The starting design was a 125-residue nanobody, set against one face of a bacterial lipoprotein. The effects described here are plausible but untested, since both structures and outcomes were computed rather than measured. Residues are numbered sequentially along each chain, not by an antibody scheme.

Target: MLLAGCAKNNVTILNSGTNEWSQIQLNGGGQQFKIDGLKGGDSKGFSFKSKKEDGGVITGNLDGKEIKSEIGYFTPNIGNNIKIILDDQGGIEIKNLPVK

Starting nanobody: QVQLVESGGGSVQAGGSLRLSCVASGDTDSLDIMGWFRQAPGKEREGVAALIIKIDETYYADSVKGRFTVSLDNAKNTVYLQMNSLKPEDTALYYCAAVSSDSEAQFWDSDYDYWGQGTQVTVSA

Modelled complex:
């Protein structure tokens, strides 16, 4: 793993709605991150390296309802740059971000 | 490896504005995240704003959202913090900080690799 080789993931979670999402967990590449609460309009970001290959998952709670979505595949050799957009209807949209 | 030098601090009246600058030098191509932290006397250092350089995404603490803006001028290797509608509660020593491409961070985590020496902001009532 010696290519200029910072295969970091950059993941942004945006609450695009008005209702708060809570108990958000982001799992991927053998890493786990938690957000206790994310108010409407707010975002949080994580920059990390995958420690192993696996499918990534986000879970969260909206109005007492637990919601889960797959967010893509993680591998130590390739960095993901994605934006996860949460809405007021329990929707979870995954977008790839352009690298500058 | 990387040096960060802040400037632009000073004293202003409440409601005023200041613009902080942080010039990065050295191996700046290895930086993934740049951000601003602050520490008031007797308090823990807290994150203020951060920017992921590669994807141009910005993040703000709840207490400054809508009043502060972080931005980057790649040509000058300079990150800015535009502070508007300043309050006495914003009085603090403001630090520029950066995360290298070899490191990991959560944006409010003080595990950043490089730190400036800080610039004082004082807001009078």

CDR2 lay across the target's strand residues N10, T12, N81 and K83 and reached its C-terminal tail, L97 to K100. CDR3 ran beside the strand carrying target K44 and F46 and hydrogen-bonded to K8, Q31 and K49. From CDR1, D32 formed a salt bridge with target K8, while framework K65 paired with target D42.

The first trial changed K to A at position 54, V to L at 99 and S to D at 100. K54 had rested on target V99 and shared a backbone hydrogen bond with K100, the binder's V99 had grazed target K8, and S100 had made a backbone bond to that lysine. Predicted binding went up, and this became the parent sequence. Both backbone bonds survived, and A54 met target A4. The pose shifted, bringing E57 against target L97 and moving Y59 from S43–G45 to K83. Removing a lysine and adding an aspartate may have suited this lysine-rich surface.

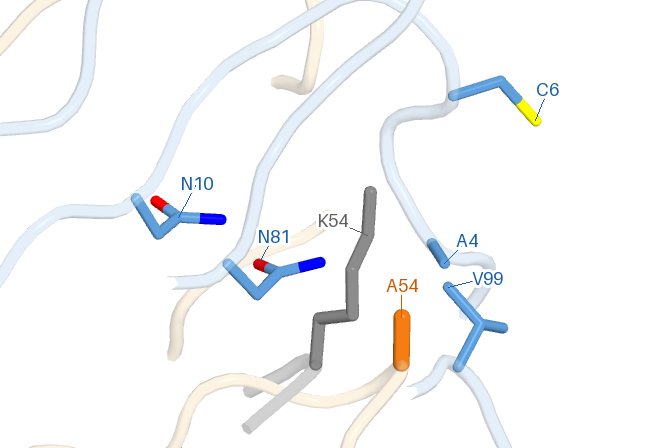
K to A at position 54 near target A4, N10 and V99, with the old side chain gray, the new one orange and target residues blue. Here and below, any dashes link polar atoms that lie close in one sampled model; the description keeps to bonds found in a majority of the models.

Next came E to D at position 104 and F to V at 107, both in CDR3. E104 had touched target F48 and hydrogen-bonded to Q31 and the K49 backbone. F107 had lain against T12 and G45, pairing backbones with the glycine. These mutations were expected to strengthen the complex and were carried forward. D104 kept the glutamate's contacts, while V107 held G45 and added a backbone bond to target K44. The pose moved again, putting I33 on target S47 and I52 on G45. Smaller side chains probably let the loop settle along the strand, and valine favors an extended backbone.

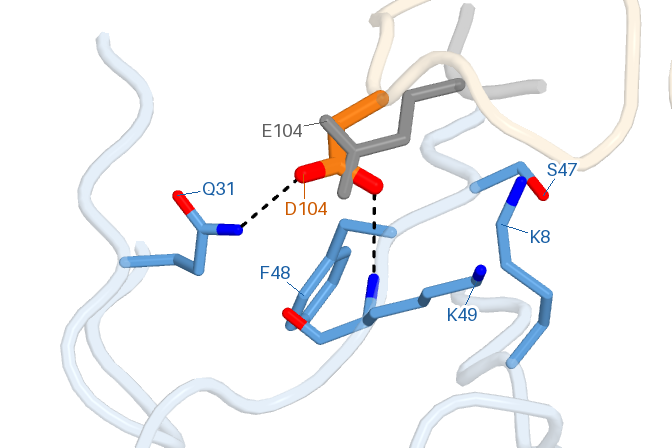
E to D at position 104, beside target Q31, F48 and K49.

The third trial combined D to T at position 32, D to H at 56 and A to I at 105. The aspartates had formed salt bridges with target K8 and K100, respectively, and A105 had paired backbones with S47. The set was predicted to underperform the parent sequence badly. T32 hydrogen-bonded to K8, H56 still touched K100, and the S47 bond held, but both salt bridges went, as did one between framework D62 and target K39. Lost charge pairing or the bulk at 105 could have been responsible.

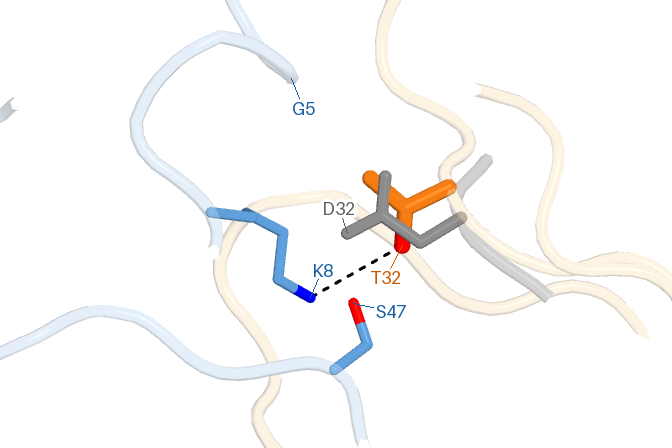
D to T at position 32, with target G5, K8 and S47.

The fourth trial changed D to S at position 32, I to P at 53 and Q to E at 106. D32 had its salt bridge to target K8, I53 had brushed K100, and Q106 had lain against F33, K44 and F46. Together they raised the modelled affinity, giving a new parent sequence. S32 only skimmed K8 and S47, P53 stayed marginal, and E106 kept just F46, while I55 gained target T12. These contacts hardly explain the gain, although proline may have stiffened CDR2. The salt bridge at 32 was evidently dispensable in this combination.

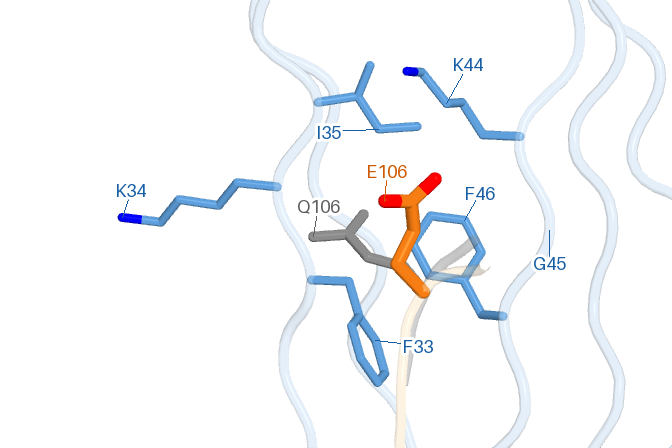
Q to E at position 106, near target F33, K44 and F46.

The fifth trial made I to H at position 52 and V to T at 107. I52 had covered target N10 and G45, and V107 had nestled against G45 with their backbones bonded. Computed binding fell far below the parent sequence. H52 hydrogen-bonded to N10 but left G45. T107 moved to K44 and F46, with W108 taking over the G45 backbone bond, and D104 and E106 lost their phenylalanine contacts. CDR3 seemed to have slipped along the strand, perhaps because polar groups suited the patch around G45 poorly.

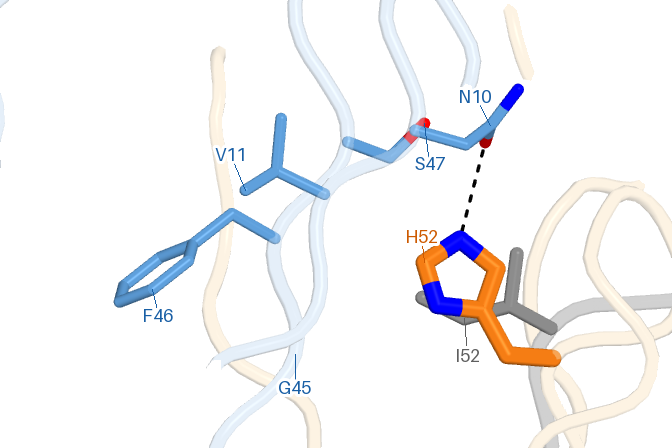
I to H at position 52, with target N10, G45 and F46.

The sixth trial paired L to D at position 99 with D to S at 104. L99 had only just reached target S47, whereas D104 engaged Q31, F48 and K49. The complex was expected to be much weaker. D99 made no lasting contact, and S104 kept F48 but neither hydrogen bond. Serine was probably too short to replace the carboxylate, though a charge at 99 may also have disturbed the base of the loop.

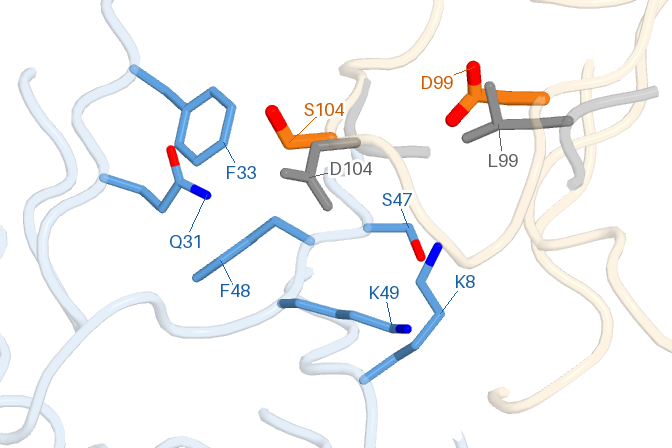
D to S at position 104 and L to D at 99, with target K8, Q31, F48 and K49.

The seventh trial put D to F at position 104, the hydrogen-bond partner of target Q31 and K49, together with W to K at 108, which had leaned on K44. This pair fell far short of the parent sequence in the predictions. F104 relocated to target F33, I35, K44 and F46, and K108 found no stable partner. The backbone bonds from S103, A105 and V107 were lost, so the new hydrophobic contact apparently came at the cost of the strand pairing.

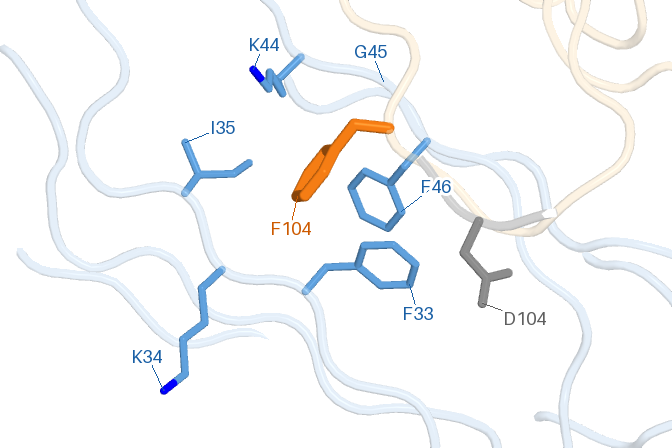
D to F at position 104 near target F33, I35 and F46, with the old binder laid onto the new pose.

In the eighth trial the mutations were A to G at position 54, D to W at 102 and D to E at 104. A54 had bonded to the target K100 backbone, D102 had a salt bridge to K49, and D104 held Q31, F48 and K49. Predicted affinity dropped sharply, and the nanobody could not be placed reliably. Glutamate at 104 had been compatible with earlier poses, so suspicion fell more on a tryptophan replacing a charge partner, or on glycine loosening CDR2.

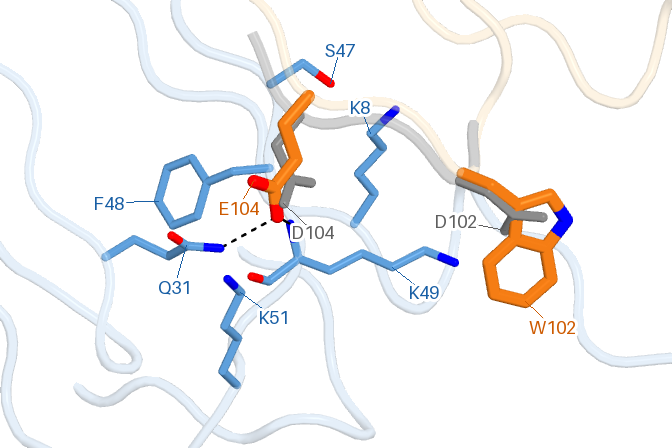
D to E at position 104 and D to W at 102, with target Q31, K49 and K51.

The ninth trial tested A to S at position 54, D to R at 104 and E to W at 106, where the old residues had met the target's K100 backbone, its Q31–K49 cleft and F46, respectively. Modelled binding was far lower, with no trustworthy pose to inspect. Trading two acids for an arginine and a large ring plausibly brought both repulsion and crowding near the target's lysines.

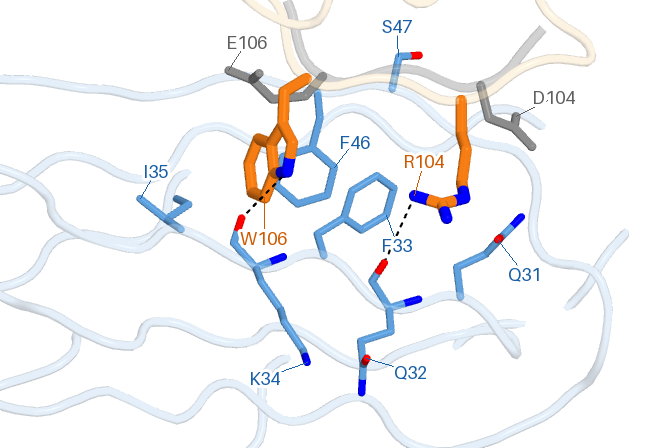
D to R at position 104 and E to W at 106, with target Q31, F33 and F46.

The tenth trial changed I to L at position 55, D to L at 100 and S to R at 101. I55 had sat among target N10, T12, N81 and L97. D100 had grazed K8, to which S101 made a backbone bond. A much weaker complex was predicted, and its geometry was uncertain. Arginine beside K8 may have been repelled, or leucine may have fitted the isoleucine's niche poorly.

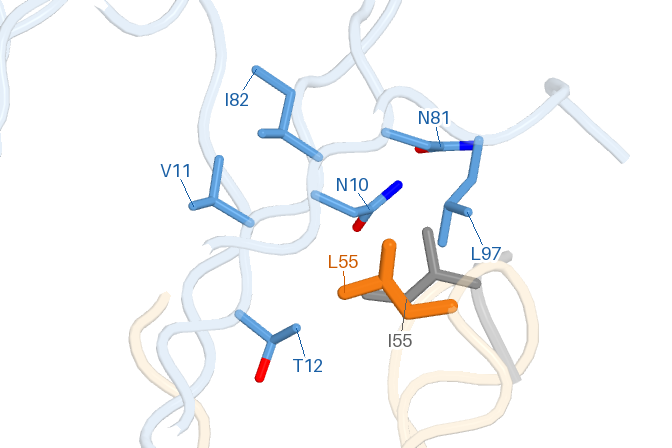
I to L at position 55, among target N10, T12, N81 and L97.

The eleventh trial brought S to D at position 32, S to P at 101 and A to S at 105. S32 had lightly touched target K8 and S47, while S101 and A105 had made backbone bonds to K8 and S47, respectively. The variant was computed to trail the parent sequence by a wide margin. Yet both bonds remained and D32 regained its salt bridge, so the contacts did not account for the loss.

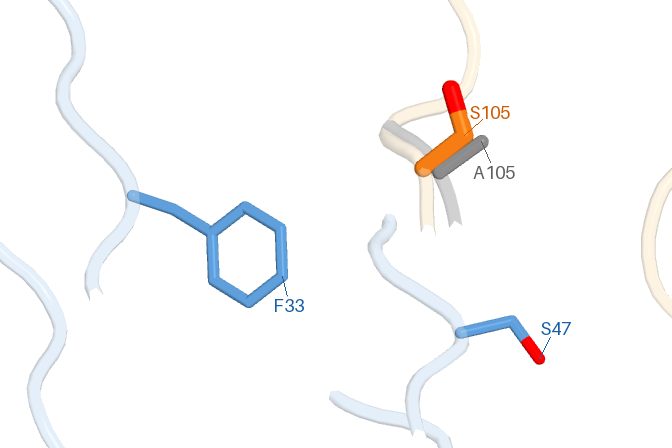
A to S at position 105, beside target F33 and S47.

The twelfth trial replaced a continuous stretch, with A to E at position 105, E to T at 106 and V to D at 107. These had run along target S47, F46 and G45. Expected affinity decreased steeply. T106 took over the S47 backbone bond, D107 left G45 for a salt bridge with K44, and D104 lost Q31 and F48. The loop appeared to have changed register, which the added salt bridge did not offset.

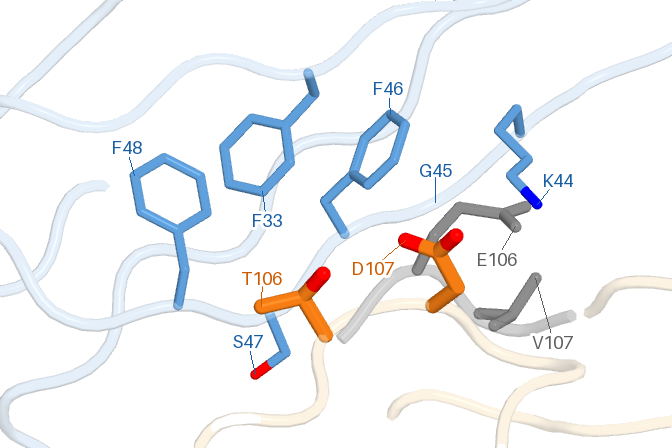
E to T at position 106 and V to D at 107, along target K44 to F48.

The thirteenth trial combined S to D at position 32, A to V at 54 and A to V at 105. The serine had skimmed target K8 and S47, and the alanines had paired backbones with K100 and S47, respectively. Predicted binding was well down. D32 bridged to K8, and V54 kept its bond and touched target V99, but V105 left S47 for F33. D102 lost its K49 salt bridge and D104 its Q31 bond, suggesting that CDR3 had been displaced, possibly by branching at 105.

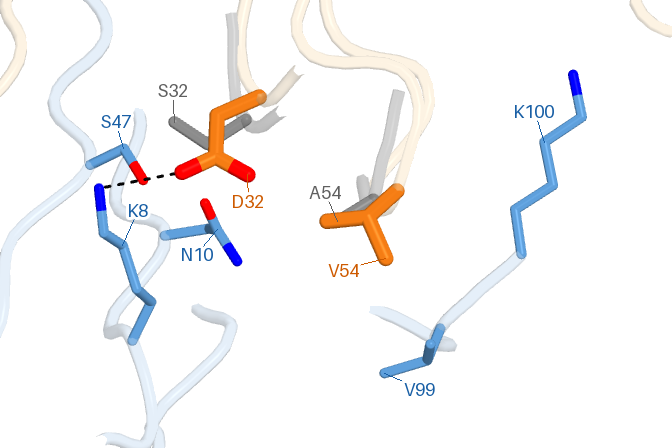
A to V at position 54 and S to D at 32, with target K8, V99 and K100.

The fourteenth trial made S to N at position 32, I to L at 33 and I to Y at 52. S32 had been peripheral, I33 had rested on target S47, and I52 on N10 and G45. The complex was expected to weaken greatly, and no dependable arrangement emerged. Tyrosine may have been too large for a position so close to the target's backbone.

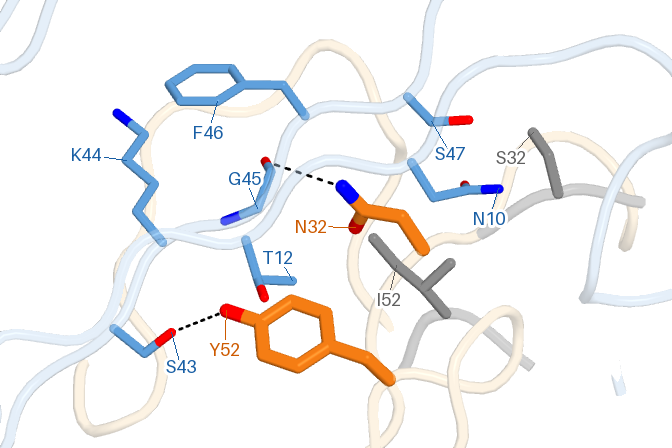
I to Y at position 52 and S to N at 32, with target N10, G45 and S47.

The fifteenth trial changed Y to Q at position 59, D to I at 100 and S to M at 101. Y59 had hydrogen-bonded to target T12 and spread over S43 to G45, while the other two lay by K8. The set came out far behind the parent sequence in the model, without a well-defined pose. Glutamine probably could not replace the ring's broad contact, and hydrophobic side chains offered little to the charge on K8.

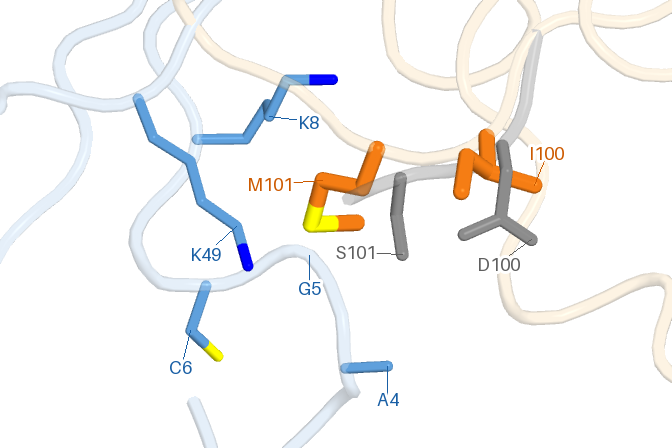
S to M at position 101 and D to I at 100 near target K8 and K49, with the variant laid onto the earlier pose.

The sixteenth trial tried S to Q at position 32, I to L at 55 and S to L at 101. Both serines had been near target K8, and I55 had contacted N10, T12, N81 and L97. Predicted affinity fell heavily, and the placement was again unreliable. As in the tenth trial, leucine at 55 came with a larger residue at 101, so their effects could not be separated.

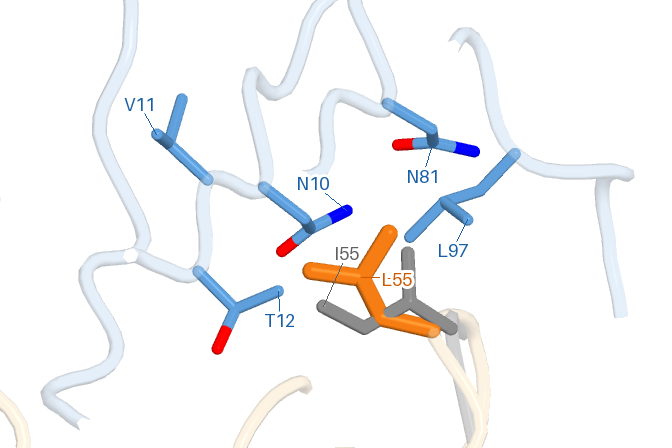
I to L at position 55 beside target N10, N81 and L97, with the variant laid onto the earlier pose.

The best design was therefore that of the fourth trial, carrying the mutations of the first, second and fourth. It had a confidently modelled interface and was predicted to bind far better than the start.

Final nanobody: QVQLVESGGGSVQAGGSLRLSCVASGDTDSLSIMGWFRQAPGKEREGVAALIPAIDETYYADSVKGRFTVSLDNAKNTVYLQMNSLKPEDTALYYCAALDSDSDAEVWDSDYDYWGQGTQVTVSA

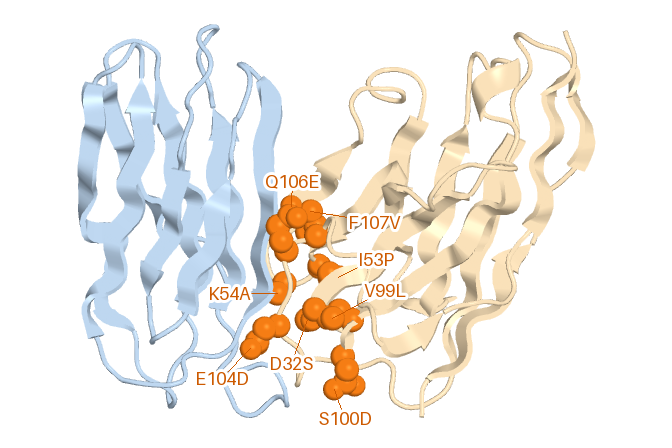
The whole final complex, with the target pale blue, the binder pale orange and side chains that differ from the start as orange spheres.

No mutation was tested alone, so the preferences are inferences. The predictions favored a CDR3 paired backbone to backbone with target G45 and S47, using alanine at 105 and valine at 107, with E106 on F46 and W108 on K44. They favored aspartates at 102 for target K49 and at 104 for Q31 and the K49 backbone, and small serines at 101 and 103 beside K8. In CDR2, they favored isoleucines at 52 and 55 around target N10, alanine at 54 by the tail, and tyrosine at 59 over T12 and S43 to G45. Complementary charges lined the rim, with E57, D62 and K65 meeting target K83, K39 and D42.

The things to avoid were bulk at the close-fitting positions, new positive charge facing the target's lysines, and anything that shifted CDR3 along its partner strand. In these predictions, an extra salt bridge or hydrophobic contact never made up for losing that register.